The target was riboflavin kinase.

Target sequence: MLSGSWPTHGEVGHHDYGDVRYLIWVVPYRGGVGVAEFMEFTGLVASGLGRAHVFMAQDHYQNQFKPLLGSGAWPGTLNIELDDSAHDAWQAIRIASGLPAESTNITCDAEMFRIDGFEREGRSFGGATAMLATLYVGDGLSESVAVLLPDLTRHKDVMELISSRFLREALGLTDGDSVRVVVS

Starting binder: ELITFENSDKLTDDEIKALAKIALFDKDVTKKVNWLSLSEKVFYRIYDAMEEILGDDFDPASELGDGGDQ

Modelled complex:
């Protein structure tokens, strides 16, 4: 008997649309077959300049982070240097966010939220696009996070995460640690 | 524990400059400062000090995207 039945749990095939993977192994590795489509990214924890802390602490940003995260954000981002295999999916997110990007065959369906920039007393502060995600560390640790993609980002293949918690402390992360991010 | 400020409006110009240097250059200490506790007026003093320190390299509109040390 030919069966259209496929694995229905989280084991994934690795030849669908670059780093876009389906949460459930249902009939071909493609969306639209009665299962949720999501985007998965792998990469390594990295450090940046560490300057976002003082800027993110401003009330204007914190007031916009609260509805997204359920509480204010710990003022800082976690940088993930994305693996080469994640490049095309990341370009899809950049395109959907209105950023310059290389072309890709992948289309991003992630729900996107605006973080508005602002001006105060002649000082200008940039906006960003945010997306809800889950950060996975090892076999048993996960944390609900948001991807933050600033309008004026200088990064190309670095994903920045925000959380109400200090993620390095909460998850025991150090530079070079491998992580997985699933954007919903 | 975070370094916090109970009366940040009384910070001296030298203390503001020290905070600006921490924010710009000291990743380890910046994570220990409770930046959320600072008033808007104190933040602008720190902002102006950062601008003085970095000069033409100061690009505050893009600073949200150069975090990366959570």
């Amino acid at each position: 008997m030919l069966s259209g039945s496929w694995p229905t749990h989280g084991e994934v095939g690795h030849h669908d649309y670059g780093d876009v993977r389906y949460l459930i192994w249902v009939v071909p590795y493609r969306g639209g077959v009665g299962v949720a489509e999501f985007m998965e990214f792998t990469g390594l924890v990295a450090s940046g300049l560490g300057r976002a802390h003082v800027f993110m602490a401003q009330d204007h940003y914190q007031n916009q982070f609260k509805p997204l995260l359920g509480s204010g954000a710990w003022p800082g981002t976690l940088n993930i240097e994305l693996d080469d295999s994640a490049h095309d999916a990341w370009q899809a997110i950049r395109i959907a966010s209105g950023l310059p990007a290389e072309s890709t065959n992948i289309t991003c369906d992630a729900e996107m939220f605006r973080i508005d920039g602002f001006e105060r007393e002649g000082r200008s502060f940039g906006g960003a696009t945010a997306m809800l995600a889950t950060l996975y560390v090892g076999d048993g640790l996960s944390e609900s996070v948001a991807v933050l993609l600033p309008d004026l980002t200088r990064h190309k293949d670095v994903m920045e995460l925000i959380s109400s918690r200090f993620l390095r402390e909460a998850l025991g992360l150090t530079d070079g640690d491998s992580v997985r991010v699933v954007v919903s | 524990e975070l370094i916090t400020f109970e009366n940040s409006d009384k910070l001296t110009d030298d203390e503001i400059k020290a905070l600006a240097k921490i924010a710009l250059f000291d990743k380890d200490v910046t994570k220990k400062v409770n930046w959320l506790s600072l008033s808007e007026k104190v933040f602008y003093r720190i902002y102006d000090a950062m601008e003085e320190i970095l000069g033409d390299d100061f690009d505050p509109a893009s600073e949200l995207g150069d975090g990366g040390d959570q």

All structures and binding outcomes described here were computed, not measured.

The first design combined A23P and L36G. The binder's Ala23 had rested against the target's Val54, and its Leu36 against Ala57, Gln62 and Pro75. Binding was evaluated for the pair, which hurt it badly in the prediction. Pro23 held no steady contact, and Gly36 only grazed Ala57. Proline may have strained the first helix while glycine gave up hydrophobic packing, but their effects could not be separated.

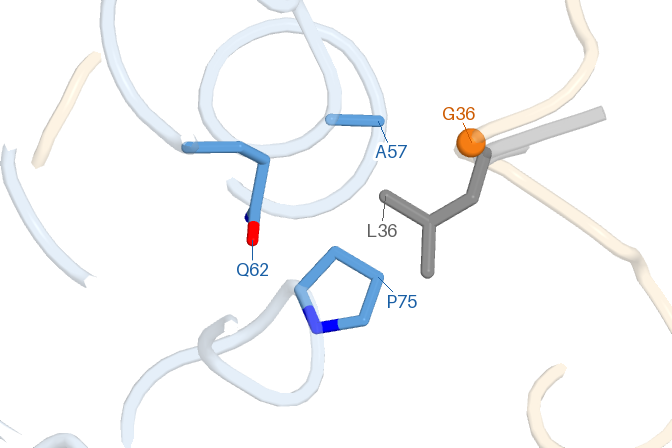
L36G beside the target's Ala57, Gln62 and Pro75, with the old side chain in gray, the new in orange and target residues in blue. Here and below, any dashes link polar atoms that lie close in one sampled model; the discussion ignores those that don't recur across predictions.

G68L altered a glycine in the binder's tail whose backbone had hydrogen-bonded to the target's Gly48, Thr77 and Asn79. In this model, the substitution appeared to leave the binder worse at binding. Leu68 lost those bonds and merely brushed Leu49, suggesting that the tail had no room for a bulky side chain here.

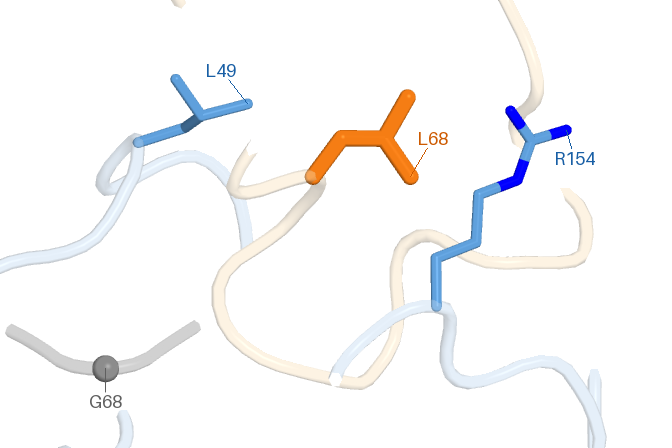
G68L near the target's Leu49 and Arg154, with the old binder laid onto the new pose.

Binder Ala61, which had shared a backbone hydrogen bond with the target's Gly126, was changed next. With A61R, predicted binding was essentially unaffected. The arginine lay against Ser124 and Leu152 instead, and this packing may have offset the missing bond.

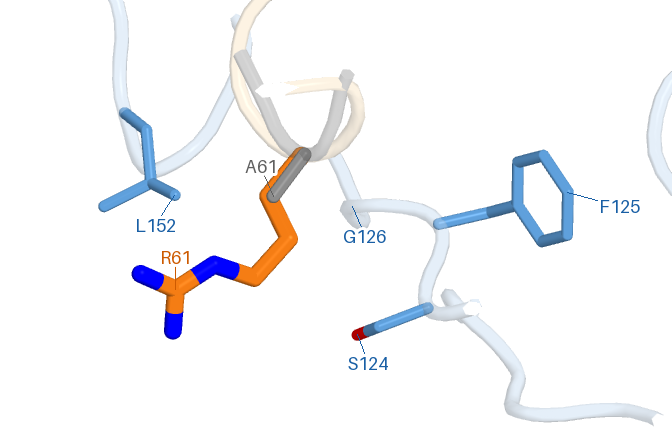
A61R with the target's Ser124, Phe125, Gly126 and Leu152.

D66S shortened a tail residue that had leaned on the target's Leu49. Against the template, it likely tied on binding. Ser66 made only glancing contact with Leu49, Gly50, Arg51 and Glu160, so the aspartate's packing had probably contributed little.

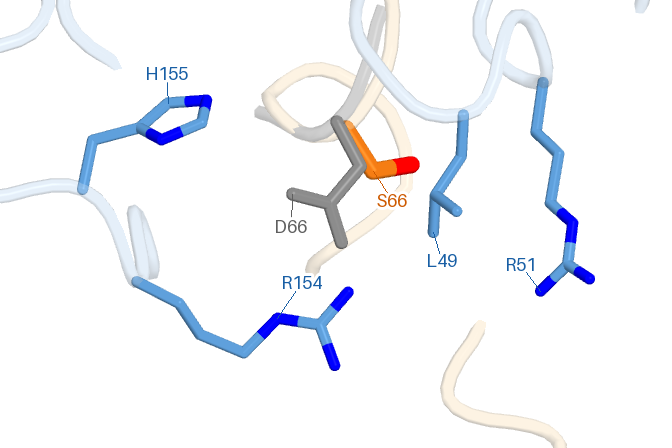
D66S among the target's Leu49, Arg51, Arg154 and His155.

K27E reversed a charge in the binder's second helix, where lysine had hydrogen-bonded to the backbone of the target's Gly48 and packed against Leu49. The computed verdict was a loss. Glu27 only skimmed that loop, plausibly because a carboxylate cannot donate a hydrogen bond to a backbone carbonyl as lysine can.

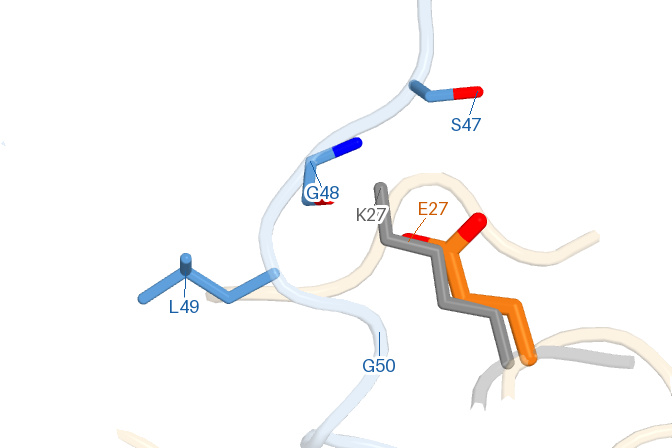
K27E beside the target's Ser47, Gly48, Leu49 and Gly50.

L36I and Y47R came together. Binder Leu36 had touched the target's Ala57, Gln62 and Pro75, while Tyr47, in the binder's third helix, had lain against Phe55, Arg123 and Phe125. The pair was predicted to weaken binding greatly. Ile36 no longer reached Gln62, and Arg47 kept the tyrosine's partners but put a positive charge near Arg123. Repulsion was a plausible cause, though neither substitution was tested alone.

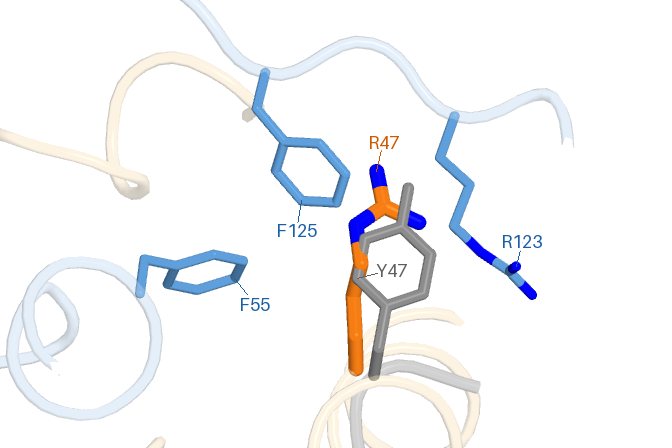
Y47R with the target's Phe55, Arg123 and Phe125.

Y47F removed just the hydroxyl from the same binder tyrosine, keeping the ring that had met the target's Phe55, Arg123 and Phe125. On evaluation, it helped predicted binding. Phe47 retained those partners and added Val54 and Gln58, while the binder's Glu51 gained a salt bridge to Arg123. A wholly nonpolar ring seemed to settle better into this largely hydrophobic patch. The design became the template.

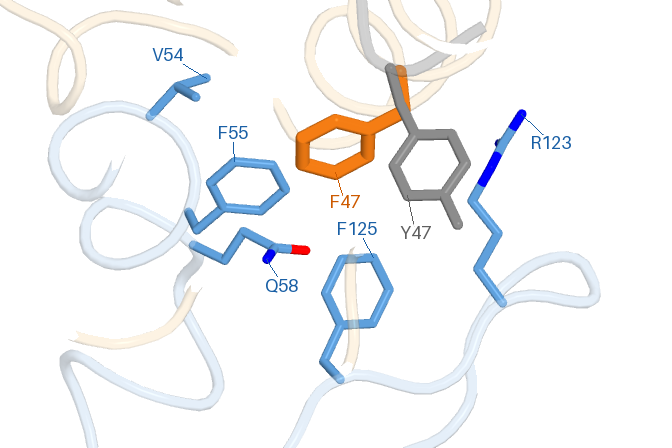
Y47F among the target's Val54, Phe55, Gln58, Arg123 and Phe125.

In this template, binder Asp66 formed a salt bridge with the target's Arg154. D66N appeared to leave the modelled binder no better or worse at binding. Asn66 hydrogen-bonded to Thr153 and to the backbone of Leu152 and Arg154, apparently an even trade for the charge pair. It was not kept at this stage.

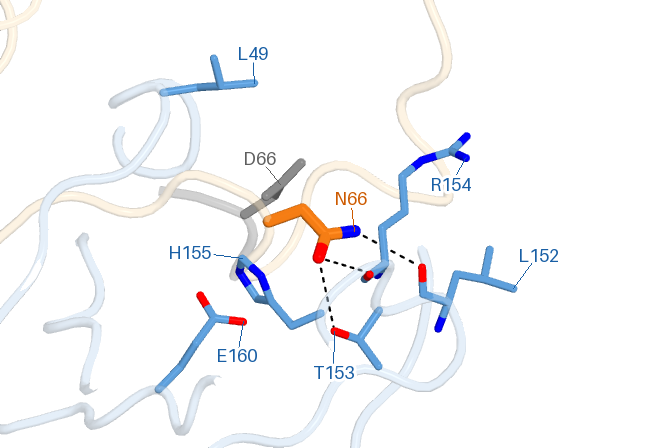
D66N with the target's Leu152, Thr153, Arg154 and neighboring residues.

D69S replaced a tail aspartate that now sat only loosely against target residues including Ser47, His53, Thr77 and Arg168. Computed binding stayed about level. Ser69 packed against Gly50 and His53 and hydrogen-bonded to His53 and Thr77. The contacts did not explain why this closer fit brought no gain.

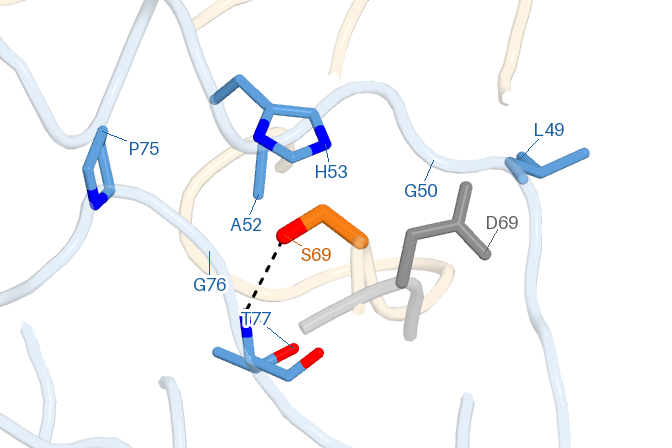
D69S near the target's Gly50, His53 and Thr77.

F47L took away the binder ring that lay among the target's Val54, Phe55, Gln58, Arg123 and Phe125. Compared with the template, it likely lost on binding. Leu47 reached neither Val54 nor Gln58. Hydrophobicity alone therefore seemed insufficient, and the patch probably needed a broad, flat side chain.

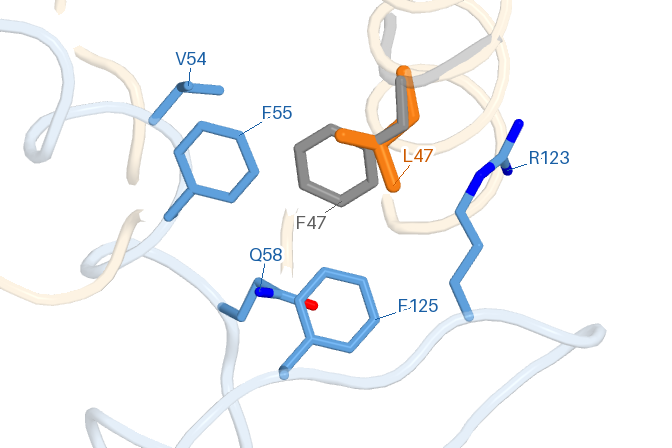
F47L among the target's Val54, Phe55, Gln58, Arg123 and Phe125.

F47H with E51Q changed that same ring and the binder glutamate that paired with the target's Arg123. The predicted verdict was a large loss. His47 touched only Arg123 and Phe125, and Gln51 had no lasting contact. The smaller, more polar ring and the missing salt bridge could both have contributed.

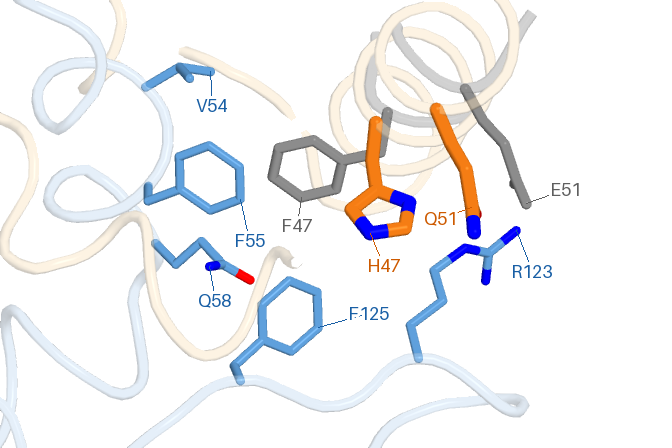
F47H and E51Q with the target's Val54, Phe55, Gln58, Arg123 and Phe125.

E40I and D66G altered binder residues that had formed salt bridges with the target's Arg120 and Arg154, respectively. Together they had no clear effect on predicted binding, and the template stayed. Ile40 still packed against Arg120, while Gly66 just grazed Glu160. Neither bridge looked essential, although opposing effects could have cancelled.

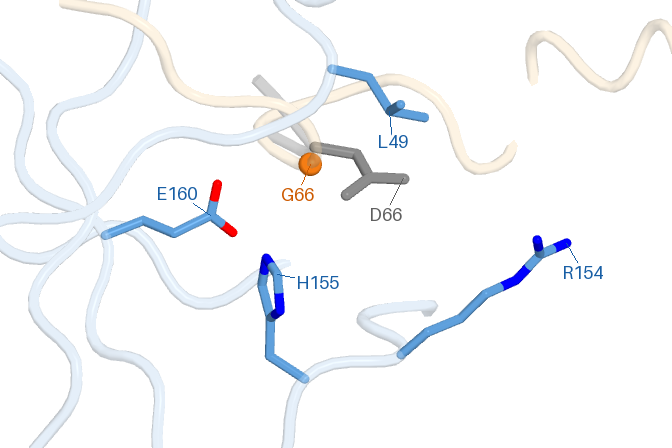
D66G near the target's Leu49, Arg154, His155 and Glu160.

L24E changed a leucine in the binder's first helix that had packed against the target's Arg51 and hydrogen-bonded to it through the backbone. Binding was computed for the substitution, which hurt it. Glu24 formed a salt bridge with Arg51, but the earlier contacts disappeared. The charge pair may not have repaid the lost packing and the cost of shedding water.

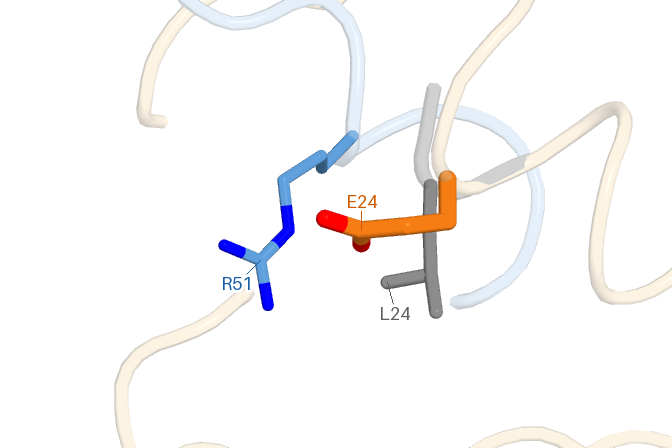
L24E beside the target's Arg51.

Y44E replaced a tyrosine in the binder's third helix that had hydrogen-bonded to the target's Arg120 and packed against Arg120 and Glu121. In the model, it appeared to leave the binder better at binding. Glu44 preserved the packing and formed salt bridges with both Arg120 and Arg123. Unlike Glu24, it added charge pairing without giving up packing, which probably explained the gain. This design became the template.

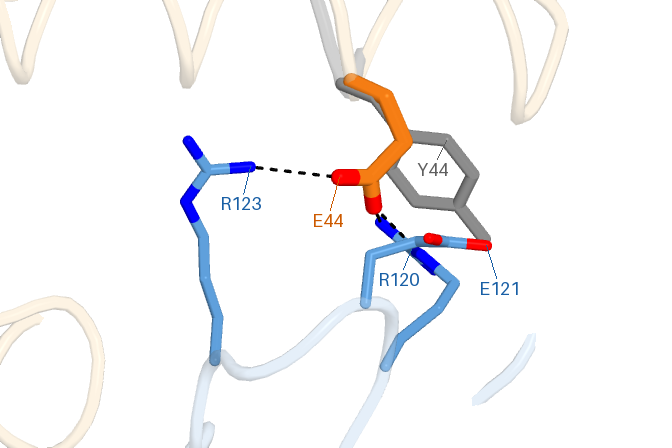
Y44E with the target's Arg120, Glu121 and Arg123.

The next design paired the reversal E44Y with G65R. Binder Glu44 had bridged the target's Arg120 and Arg123, and Gly65 had lain lightly against residues including Pro150, His155 and Glu160. Predicted binding suffered heavily. Tyr44 lost the bridges, while Arg65 packed against Leu152, Thr153 and the like-charged Arg154. Undoing Y44E presumably cost something, and repulsion at the tail may have added to it.

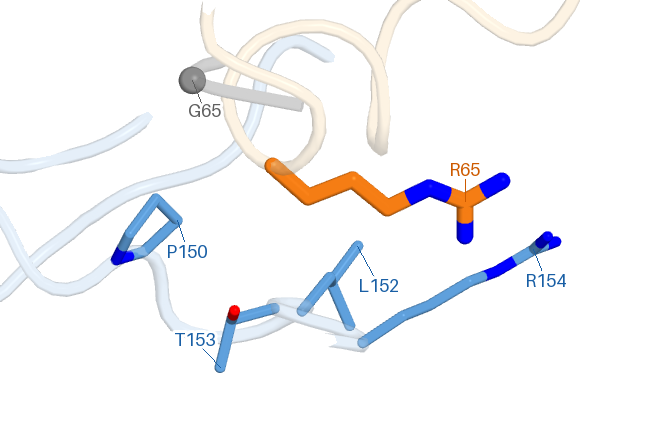
G65R near the target's Pro150, Leu152, Thr153 and Arg154, with the old binder laid onto the new pose.

F47H was then combined with D66F. Binder Phe47 had touched the target's Phe55, Gln58, Arg123 and Phe125, and Asp66 had paired with Arg154. Against the template, the design likely lost on binding. His47 hydrogen-bonded to the Val54 backbone but left Gln58, and the binder's Glu44 lost its bridge to Arg123. Phe66 packed against Leu49 and Arg154. Since position 66 had tolerated other residues, histidine was the likelier cause, though nothing isolated it.

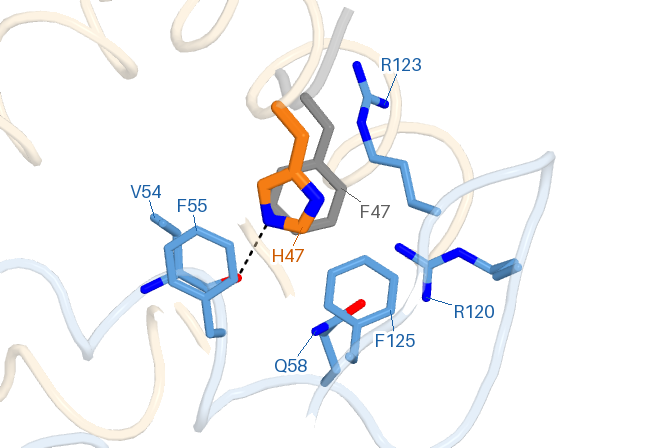
F47H among the target's Val54, Phe55, Gln58, Arg120, Arg123 and Phe125.

T30S was tried with D66N. Thr30, in the binder's second helix, had packed against the target's His53, and Asp66 had bridged to Arg154. The computed verdict was a gain, and both substitutions entered the template. Ser30 hydrogen-bonded to His53, while Asn66 bonded to Thr153, the backbone of Leu152 and Arg154, and, through its own backbone, Glu160. D66N alone had been neutral on an earlier template, so the benefit may have come from Ser30 or from the combination.

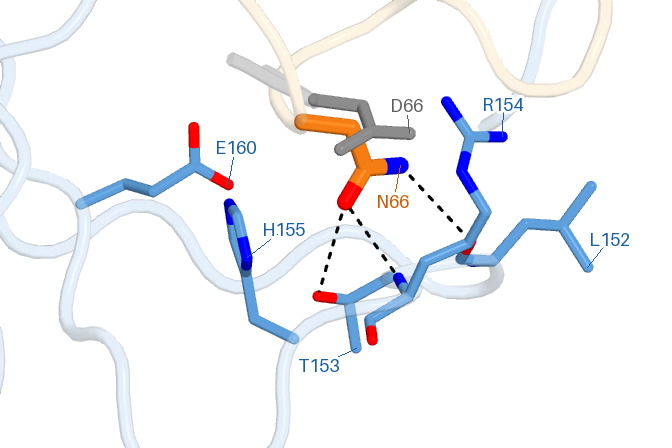
D66N with the target's Leu152, Thr153, Arg154, His155 and Glu160.

E63D shortened a binder loop glutamate that had formed a salt bridge with the target's Arg51 and packed against Phe55. It weakened predicted binding. Asp63 kept Phe55 but lost the bridge, probably for lack of reach, and the binder's Ser30 also lost its bond to His53.

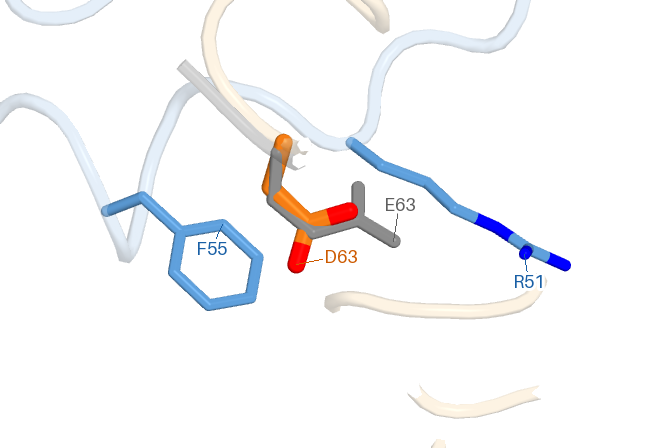
E63D beside the target's Arg51 and Phe55.

The best design therefore carried T30S, Y44E, Y47F and D66N. It was predicted to bind far better than the starting binder, with a confidently modelled interface.

Final binder: ELITFENSDKLTDDEIKALAKIALFDKDVSKKVNWLSLSEKVFERIFDAMEEILGDDFDPASELGNGGDQ

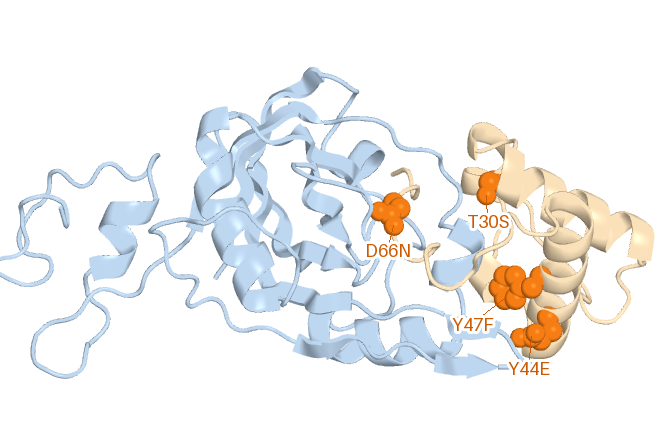
The whole final complex, with the target in pale blue, the binder in pale orange and side chains that differ from the start as orange spheres.

Overall, the predictions favored a binder whose third helix offered a broad nonpolar ring, Phe47, to the target's Val54, Phe55 and Phe125, with acidic residues around it. Glu44 paired with the target's Arg120 and Arg123, supported by the binder's Asp48 and Glu51. Elsewhere, the preferred design had Lys27 donating a hydrogen bond to the target's Gly48, a small hydroxyl residue at 30 facing His53, and Leu36 against Ala57 and Pro75. In the tail, it needed glutamate's length at 63 to reach the target's Arg51 and favored glycine at 68 for a close backbone approach to Thr77. The binder's Gln70 made extensive contact around the target's Trp74, Thr77 and Leu167 but was never varied. Binder positions 61, 66 and 69 were more forgiving.

The predictions argued against smaller or more polar side chains at binder position 47, bulk at 68, and glutamate at 24 or 27. Arginine placed beside the target's own arginines also looked unfavorable, though it was tried there only alongside other substitutions.